Target, a sigma-70 family RNA polymerase sigma factor from Streptomyces: MTADPIAPLSEAAKRVAERLVFGDTDGAIAAHLYLSVHGVRSQLQAARRHVGCPPGASRAVLVHSLLIARHVDPPVCRRPAPHLDENEQRLLLALTRHSRNATIGAAIGVSPRDVRAEIDSLLAKTCADNTAHLLGLAHVWELLEDTASASAPSAAGPA

Starting binder, a nanobody: QVQLQESGGGLVQPGGSLRLSCAASGSISSNSAMGWYRQAPGKQREPVAISIGDVVTFYAEPVKGRFTISRDNAQNKVYLQMNSLKPEDTAVYYCWLRLYRGKSSSWGQGTQVTVSS

A model of the two together, with the target as the first chain:
Amino acid sequence: MTADPIAPLSEAAKRVAERLVFGDTDGAIAAHLYLSVHGVRSQLQAARRHVGCPPGASRAVLVHSLLIARHVDPPVCRRPAPHLDENEQRLLLALTRHSRNATIGAAIGVSPRDVRAEIDSLLAKTCADNTAHLLGLAHVWELLEDTASASAPSAAGPA
Amino acid sequence: QVQLQESGGGLVQPGGSLRLSCAASGSISSNSAMGWYRQAPGKQREPVAISIGDVVTFYAEPVKGRFTISRDNAQNKVYLQMNSLKPEDTAVYYCWLRLYRGKSSSWGQGTQVTVSS
């Protein structure tokens, strides 16, 4: 039994959210769905409220939130998962939680000024169009484990 | 297979506070969904508070502003701070986990919370 503790998105919000995982801009979504840009933005704000994201959350954080709450499916991608080094993995995980260069930089140990270069390098390596698309692909590739921890049943938990 | 163990339930007067704790066996990704459901006598089990990836937080309407969910991913624990408790909050509270890539849920055995004069 797969219980979803959060009610599903409205159909209107879901249609818009489904495009977001491909990294589409508001204008591209509006054109694809035959909506106004204001209508798209209204639906994205409804989606943010639905998943509990703050209004200023980045599109990447919103994509991640929608995917982990299982409101939308990840994008289709047939490319094999890239290998990410430890720093690249740390950046990828920071993008799931942090929306501004200052907080991303703090999370990965670089200055806010250097964060953009690190993001651009990761986008190039993954062939992602932007960080929202990158997080969609990260879900496809199952790259969002936040520790080197094994899924192994280690001795950490008392019964 | 993850096992969940709740603690912190008990008897408290209206207006009081309790903090529930749940420990999970094994290593749990911070992107997993963890939280709390409750079941009052004669009622269906209902969600109370859910944290997914530390960026998605759900609170049932009757508890908003009074209950706070938090996670300690290093210790594989989730907490429910329950303030301003009311008799309507009386229920068995269950820890709940859905692993990041899992299709099924894991449940604790439950801890009784009773709010009564």

The site combines helices and loops. The binder's CDR2 lies against target Val51, Ser65, Ile68 and Ala69, and its CDR1 meets His64, Arg97 and Leu144. CDR3 reaches target Arg70, His139, Glu142 and Glu145, while framework residues help cover target Pro5. Numbering runs sequentially along each chain and follows no antibody scheme. All structures and outcomes here are computed, and none is confirmed by experiment.

What does R98E do to the starting binder, the first parent sequence? In CDR3, Arg98 hydrogen-bonds to the backbone of target Ile68 and rests against target Arg70, another positive residue.

Result: The variant is a far poorer predicted binder, and the model cannot place it reliably. Glutamate could attract Arg70, but it cannot donate a hydrogen bond, which may matter more.

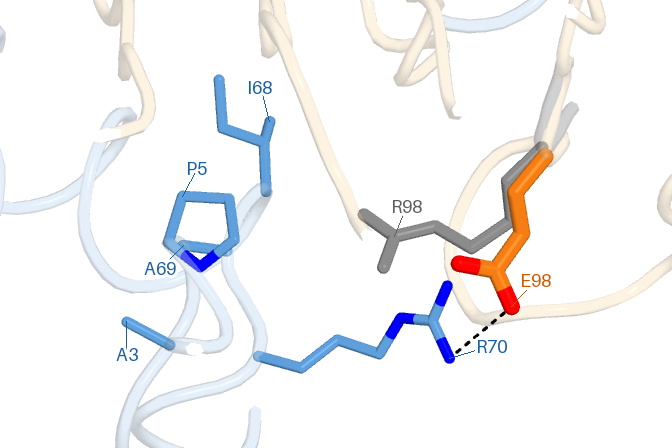
R98E with the old side chain in gray, the new in orange, and target Ile68, Ala69 and Arg70 in blue. The close-ups each come from a single predicted structure, whose polar contacts are dashed; some don't hold up in repeat predictions, and the text doesn't count them.

How does I52E/D54Q fare in CDR2? Ile52 sits against target Ile68 and Ala69, while Asp54 only grazes target Arg97.

Result: The pair is computed to be strongly unfavorable, leaving the binding arrangement uncertain. Burying a charge against nonpolar residues is a plausible cause, though the two edits are not separated.

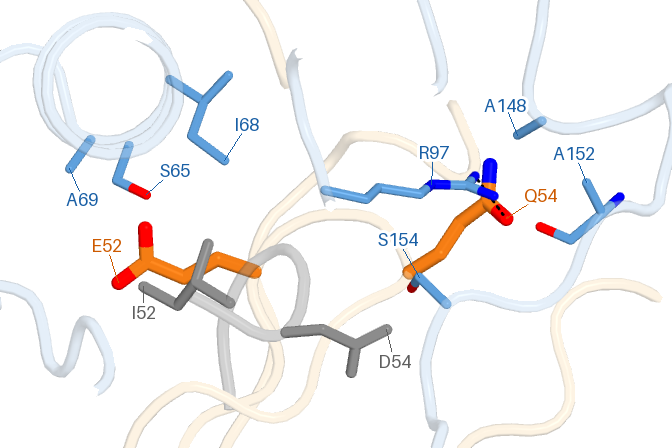
I52E/D54Q with target Ile68, Ala69 and Arg97.

What follows from S30E in CDR1? Ser30 hydrogen-bonds to target Arg97 and Asp146.

Result: The variant is less likely to bind, by the model, and gives no dependable complex. Repulsion from Asp146 may outweigh any attraction to Arg97.

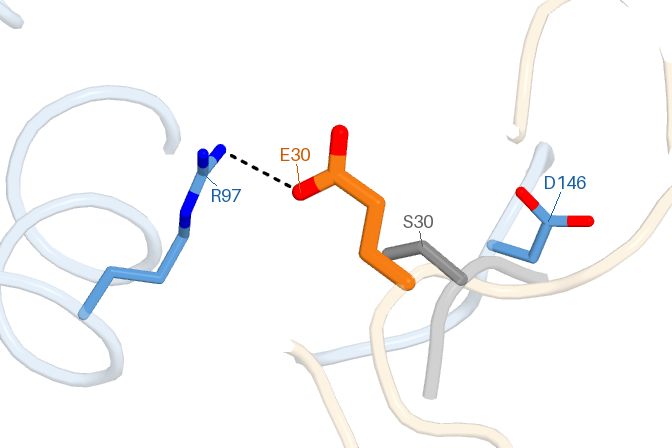
S30E with target Arg97 and Asp146.

What about the neighboring edit, N31D? Asn31 hydrogen-bonds to target His64, Arg97 and the backbone of Leu144.

Result: This is a much poorer predicted binder, with no trustworthy placement. Aspartate keeps the shape but replaces a hydrogen-bond donor with a negative charge, probably a poor match for a backbone carbonyl.

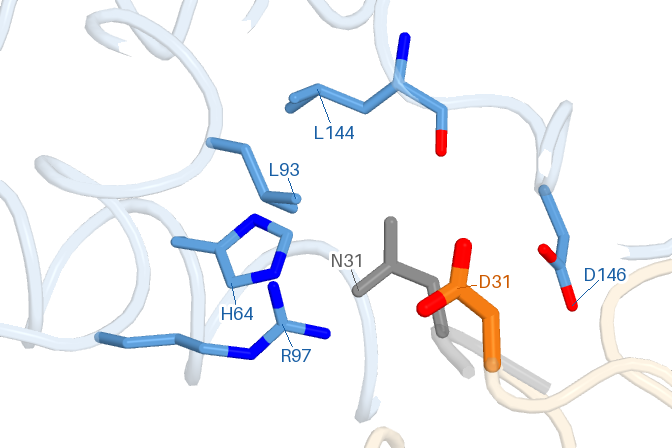
N31D with target His64, Arg97 and Leu144.

How does D54E, a longer acid in CDR2, compare? Asp54 makes only glancing contact with target Arg97.

Result: Predicted binding is essentially unchanged, so the parent sequence stays. Glu54 forms a salt bridge with Arg97, but binder Ser30 and Asn31 lose their hydrogen bonds to that arginine. Gain and loss appear to cancel.

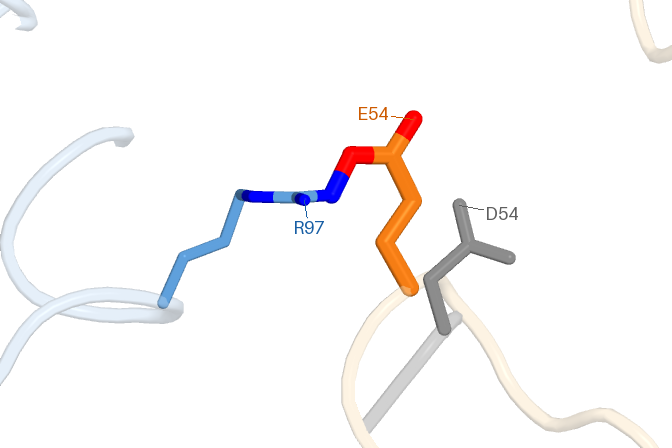
D54E with target Arg97.

What is the effect of S27V/G53E? Ser27 in CDR1 brushes target Thr147, Ser149 and Ala150, and Gly53 in CDR2 just reaches target Ile68 and Arg97.

Result: The model finds the variant far less likely to bind and offers no reliable structure for the complex. There may be too little room for glutamate at position 53, although S27V could also contribute.

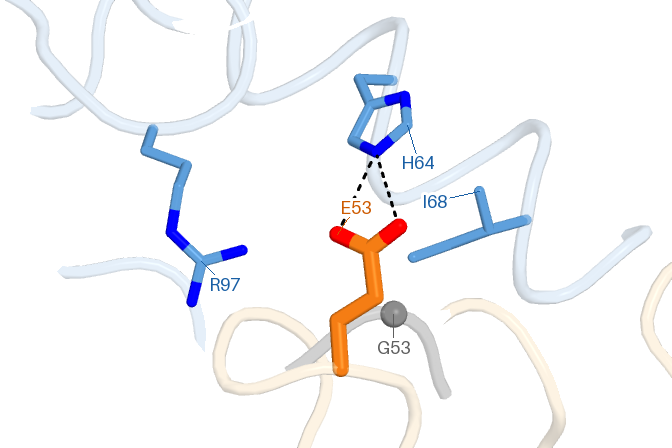
G53E with target His64, Ile68 and Arg97.

What does G53R do alone? It puts a long, positive side chain where Gly53 skims target Ile68 and Arg97.

Result: The edit is computed to be unfavorable, and the binder's placement is unresolved. With both charges now appearing in poorer variants, crowding or a need for glycine's backbone flexibility seems likelier than charge alone.

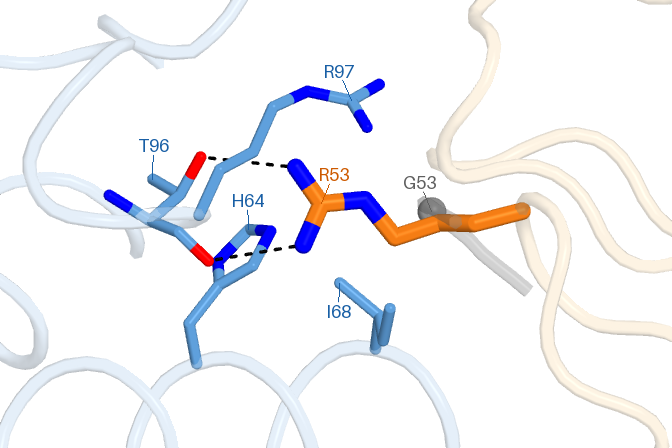
G53R with target His64, Ile68, Thr96 and Arg97.

How does N31L/V55I fare? Asn31 in CDR1 has its hydrogen bonds to target His64, Arg97 and Leu144, and Val55 in CDR2 lies against target Val61, Ser65 and Arg97.

Result: The variant is a better predicted binder and becomes the parent sequence. The binder shifts, setting Leu31 against target Leu144 and Ile55 against target Arg97. The backbone of binder Leu99 gains a hydrogen bond to target Arg70, while binder Ser30 loses its bond to Arg97 and binder Tyr100 leaves Leu144. Nonpolar packing may more than replace the lost polar contacts, but neither edit can be credited alone.

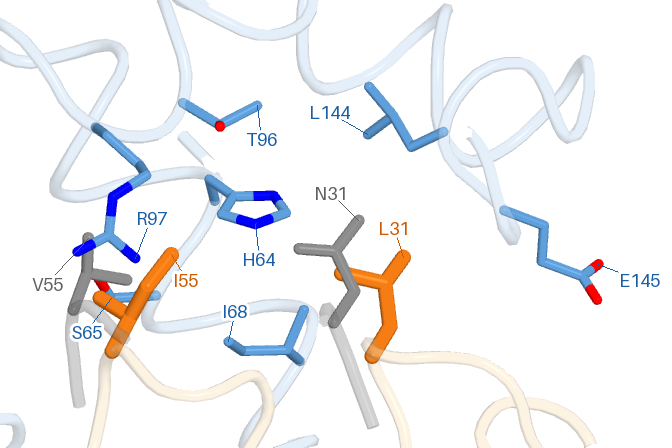
N31L/V55I with target His64, Ser65, Arg97 and Leu144.

What happens with W96N/R98E in CDR3? Trp96 covers target Pro5, and Arg98, still beside target Arg70, now forms a salt bridge with target Asp4.

Result: The combination is computed to be highly unfavorable, with no credible docking. R98E was already damaging alone, so the cost of removing the tryptophan remains unknown.

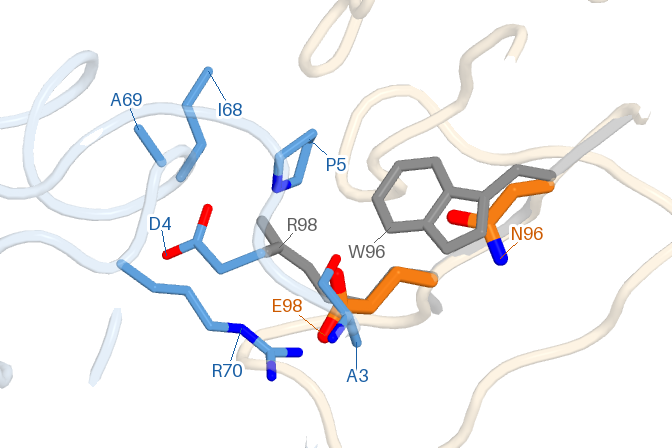
W96N/R98E laid onto the parent's pose, with target Asp4, Pro5 and Arg70.

What does S30Y bring to CDR1? In this parent sequence, Ser30 hydrogen-bonds through its backbone to target Asp146.

Result: The variant is more likely to bind, by the model, and the edit is carried forward. Tyr30 hydrogen-bonds to the backbone of target Leu144 and leans on target Ala148. Unlike glutamate, tyrosine offers an uncharged donor with long reach, which probably suits this acidic loop.

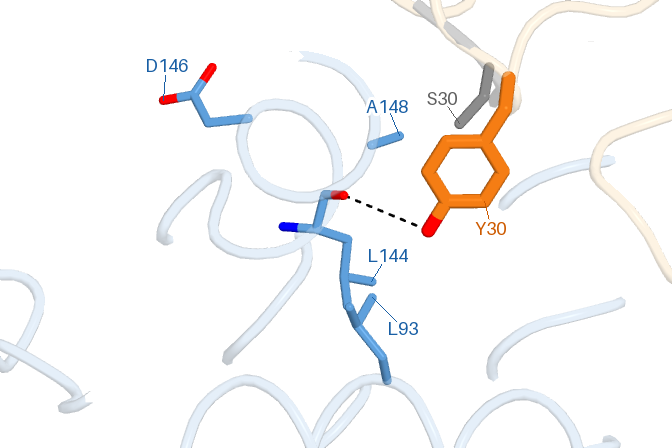
S30Y with target Leu144, Asp146 and Ala148.

How does T57L compare? Thr57 in CDR2 has no consistent contact with the target.

Result: This is a far poorer predicted binder, whose position on the target is uncertain. The contacts do not explain it. One possibility is that threonine supports the strand carrying its contacting neighbors.

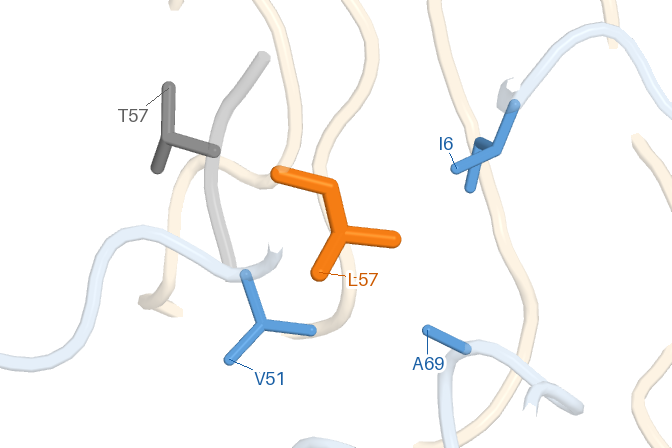
T57L laid onto the parent's pose, with target Ile6, Val51 and Ala69.

What follows from F58W in CDR2? Phe58 lightly touches target Ile6 in the current parent sequence.

Result: The edit is computed to be unfavorable. Trp58 makes fuller contact with Ile6, but the binder moves and its Tyr30 loses the hydrogen bond to target Leu144. Fitting the larger ring seems to carry a cost elsewhere.

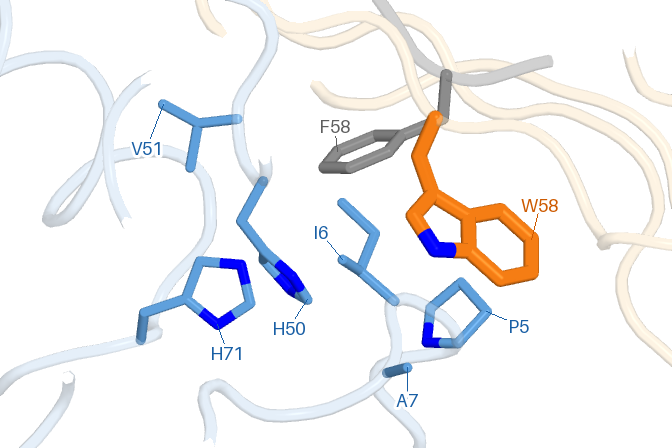
F58W with target Pro5, Ile6 and Val51.

What is the effect of V56I, also in CDR2? Val56 nestles against target Ser65 and Ile68.

Result: The edit is computed to be favorable and joins the parent sequence. Ile56 keeps both contacts and adds target Pro5 and Val51. Its extra carbon likely fills a small nonpolar gap while preserving valine's branched shape.

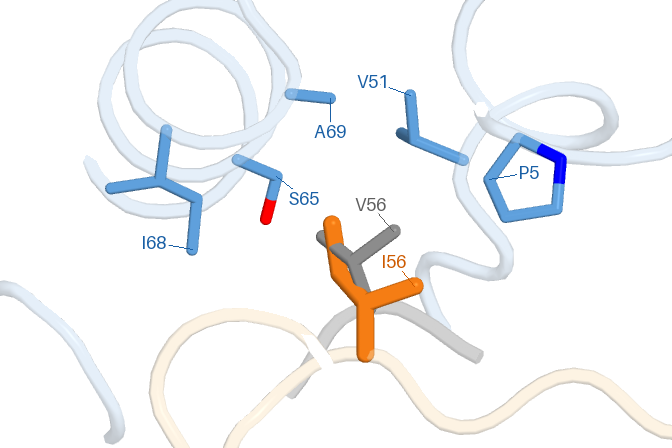
V56I with target Pro5, Val51, Ser65 and Ile68.

What does R98P do in CDR3? Arg98 now hydrogen-bonds to the backbone of target Ala69 and still lies along target Arg70.

Result: The variant is much less likely to bind, by the model. Pro98 scarcely reaches target Ile68, and the binder shifts. Its Arg101 loses a salt bridge to target Glu145, and its Gly102 loses a backbone hydrogen bond to target Arg70. Proline probably distorts the loop as well as removing arginine's contacts.

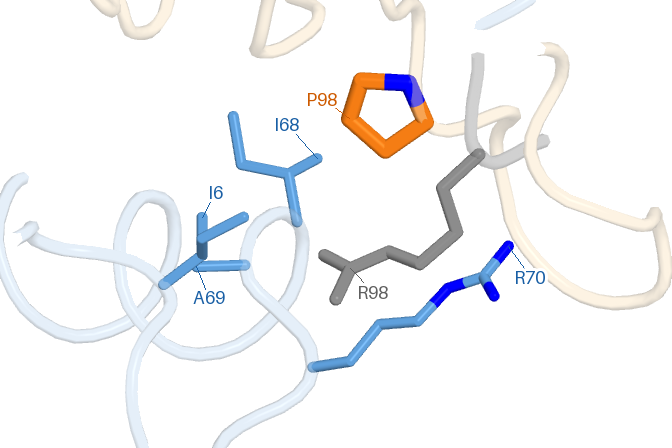
R98P with target Ile68, Ala69 and Arg70.

How does G53V/I55T fare in CDR2? Gly53 has marginal contact with target Ile68 and Arg97, and Ile55 rests on that arginine.

Result: The variant is a poorer predicted binder. Val53 meets Ile68 and Thr55 stays on Arg97, but the binder repositions. Its Tyr30 gains target Leu93 and its Tyr37 gains target Asp4, while its Ile52 and Ile56 both lose target Pro5, and Ile56 also loses target Val51. This fits crowding at position 53, though I55T may share the blame.

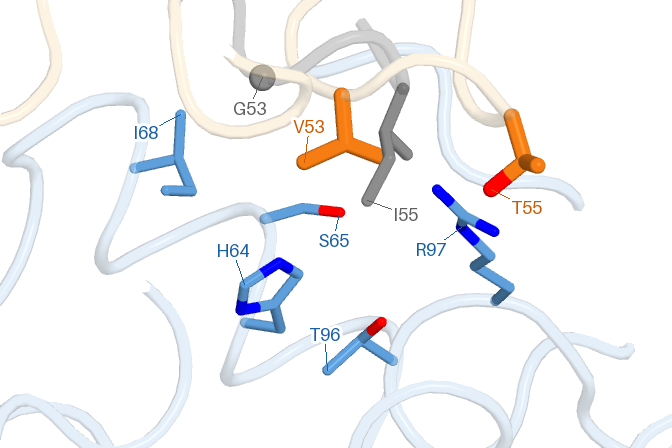
G53V/I55T with target Ser65, Ile68 and Arg97.

The best design overall carries S30Y/N31L/V55I/V56I and is a far better predicted binder than the start, with a confidently modelled interface: QVQLQESGGGLVQPGGSLRLSCAASGSISYLSAMGWYRQAPGKQREPVAISIGDIITFYAEPVKGRFTISRDNAQNKVYLQMNSLKPEDTAVYYCWLRLYRGKSSSWGQGTQVTVSS

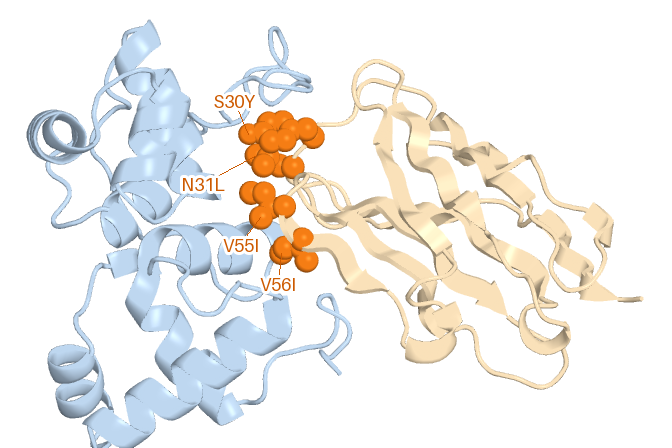
The whole final complex, with the target in pale blue, the binder in pale orange and the side chains of S30Y/N31L/V55I/V56I as orange spheres.

The predictions favor branched nonpolar side chains in CDR2, with binder Ile52 and Ile56 covering the target patch of Pro5, Val51, Ile68 and Ala69. In CDR1 they favor uncharged residues facing target Leu144: tyrosine at 30 to bond with its backbone, and leucine at 31 to pack against it. That leucine is supported only in combination with binder Ile55, which rests on target Arg97.

In CDR3, the predictions favor keeping Arg98 despite the nearby positive charge. The binder backbone just beyond it hydrogen-bonds to target Arg70, binder Tyr100 bonds to target His139, and binder Arg101 pairs with target Glu142 and Glu145, although no variant tests those two binder positions directly.

The modelled outcomes argue against acids at binder positions 30, 31 and 98, and probably at 52, and against proline at 98. They also favor keeping glycine at 53, threonine over leucine at 57, and phenylalanine over tryptophan at 58. A new contact at this site is best weighed against the contacts it displaces.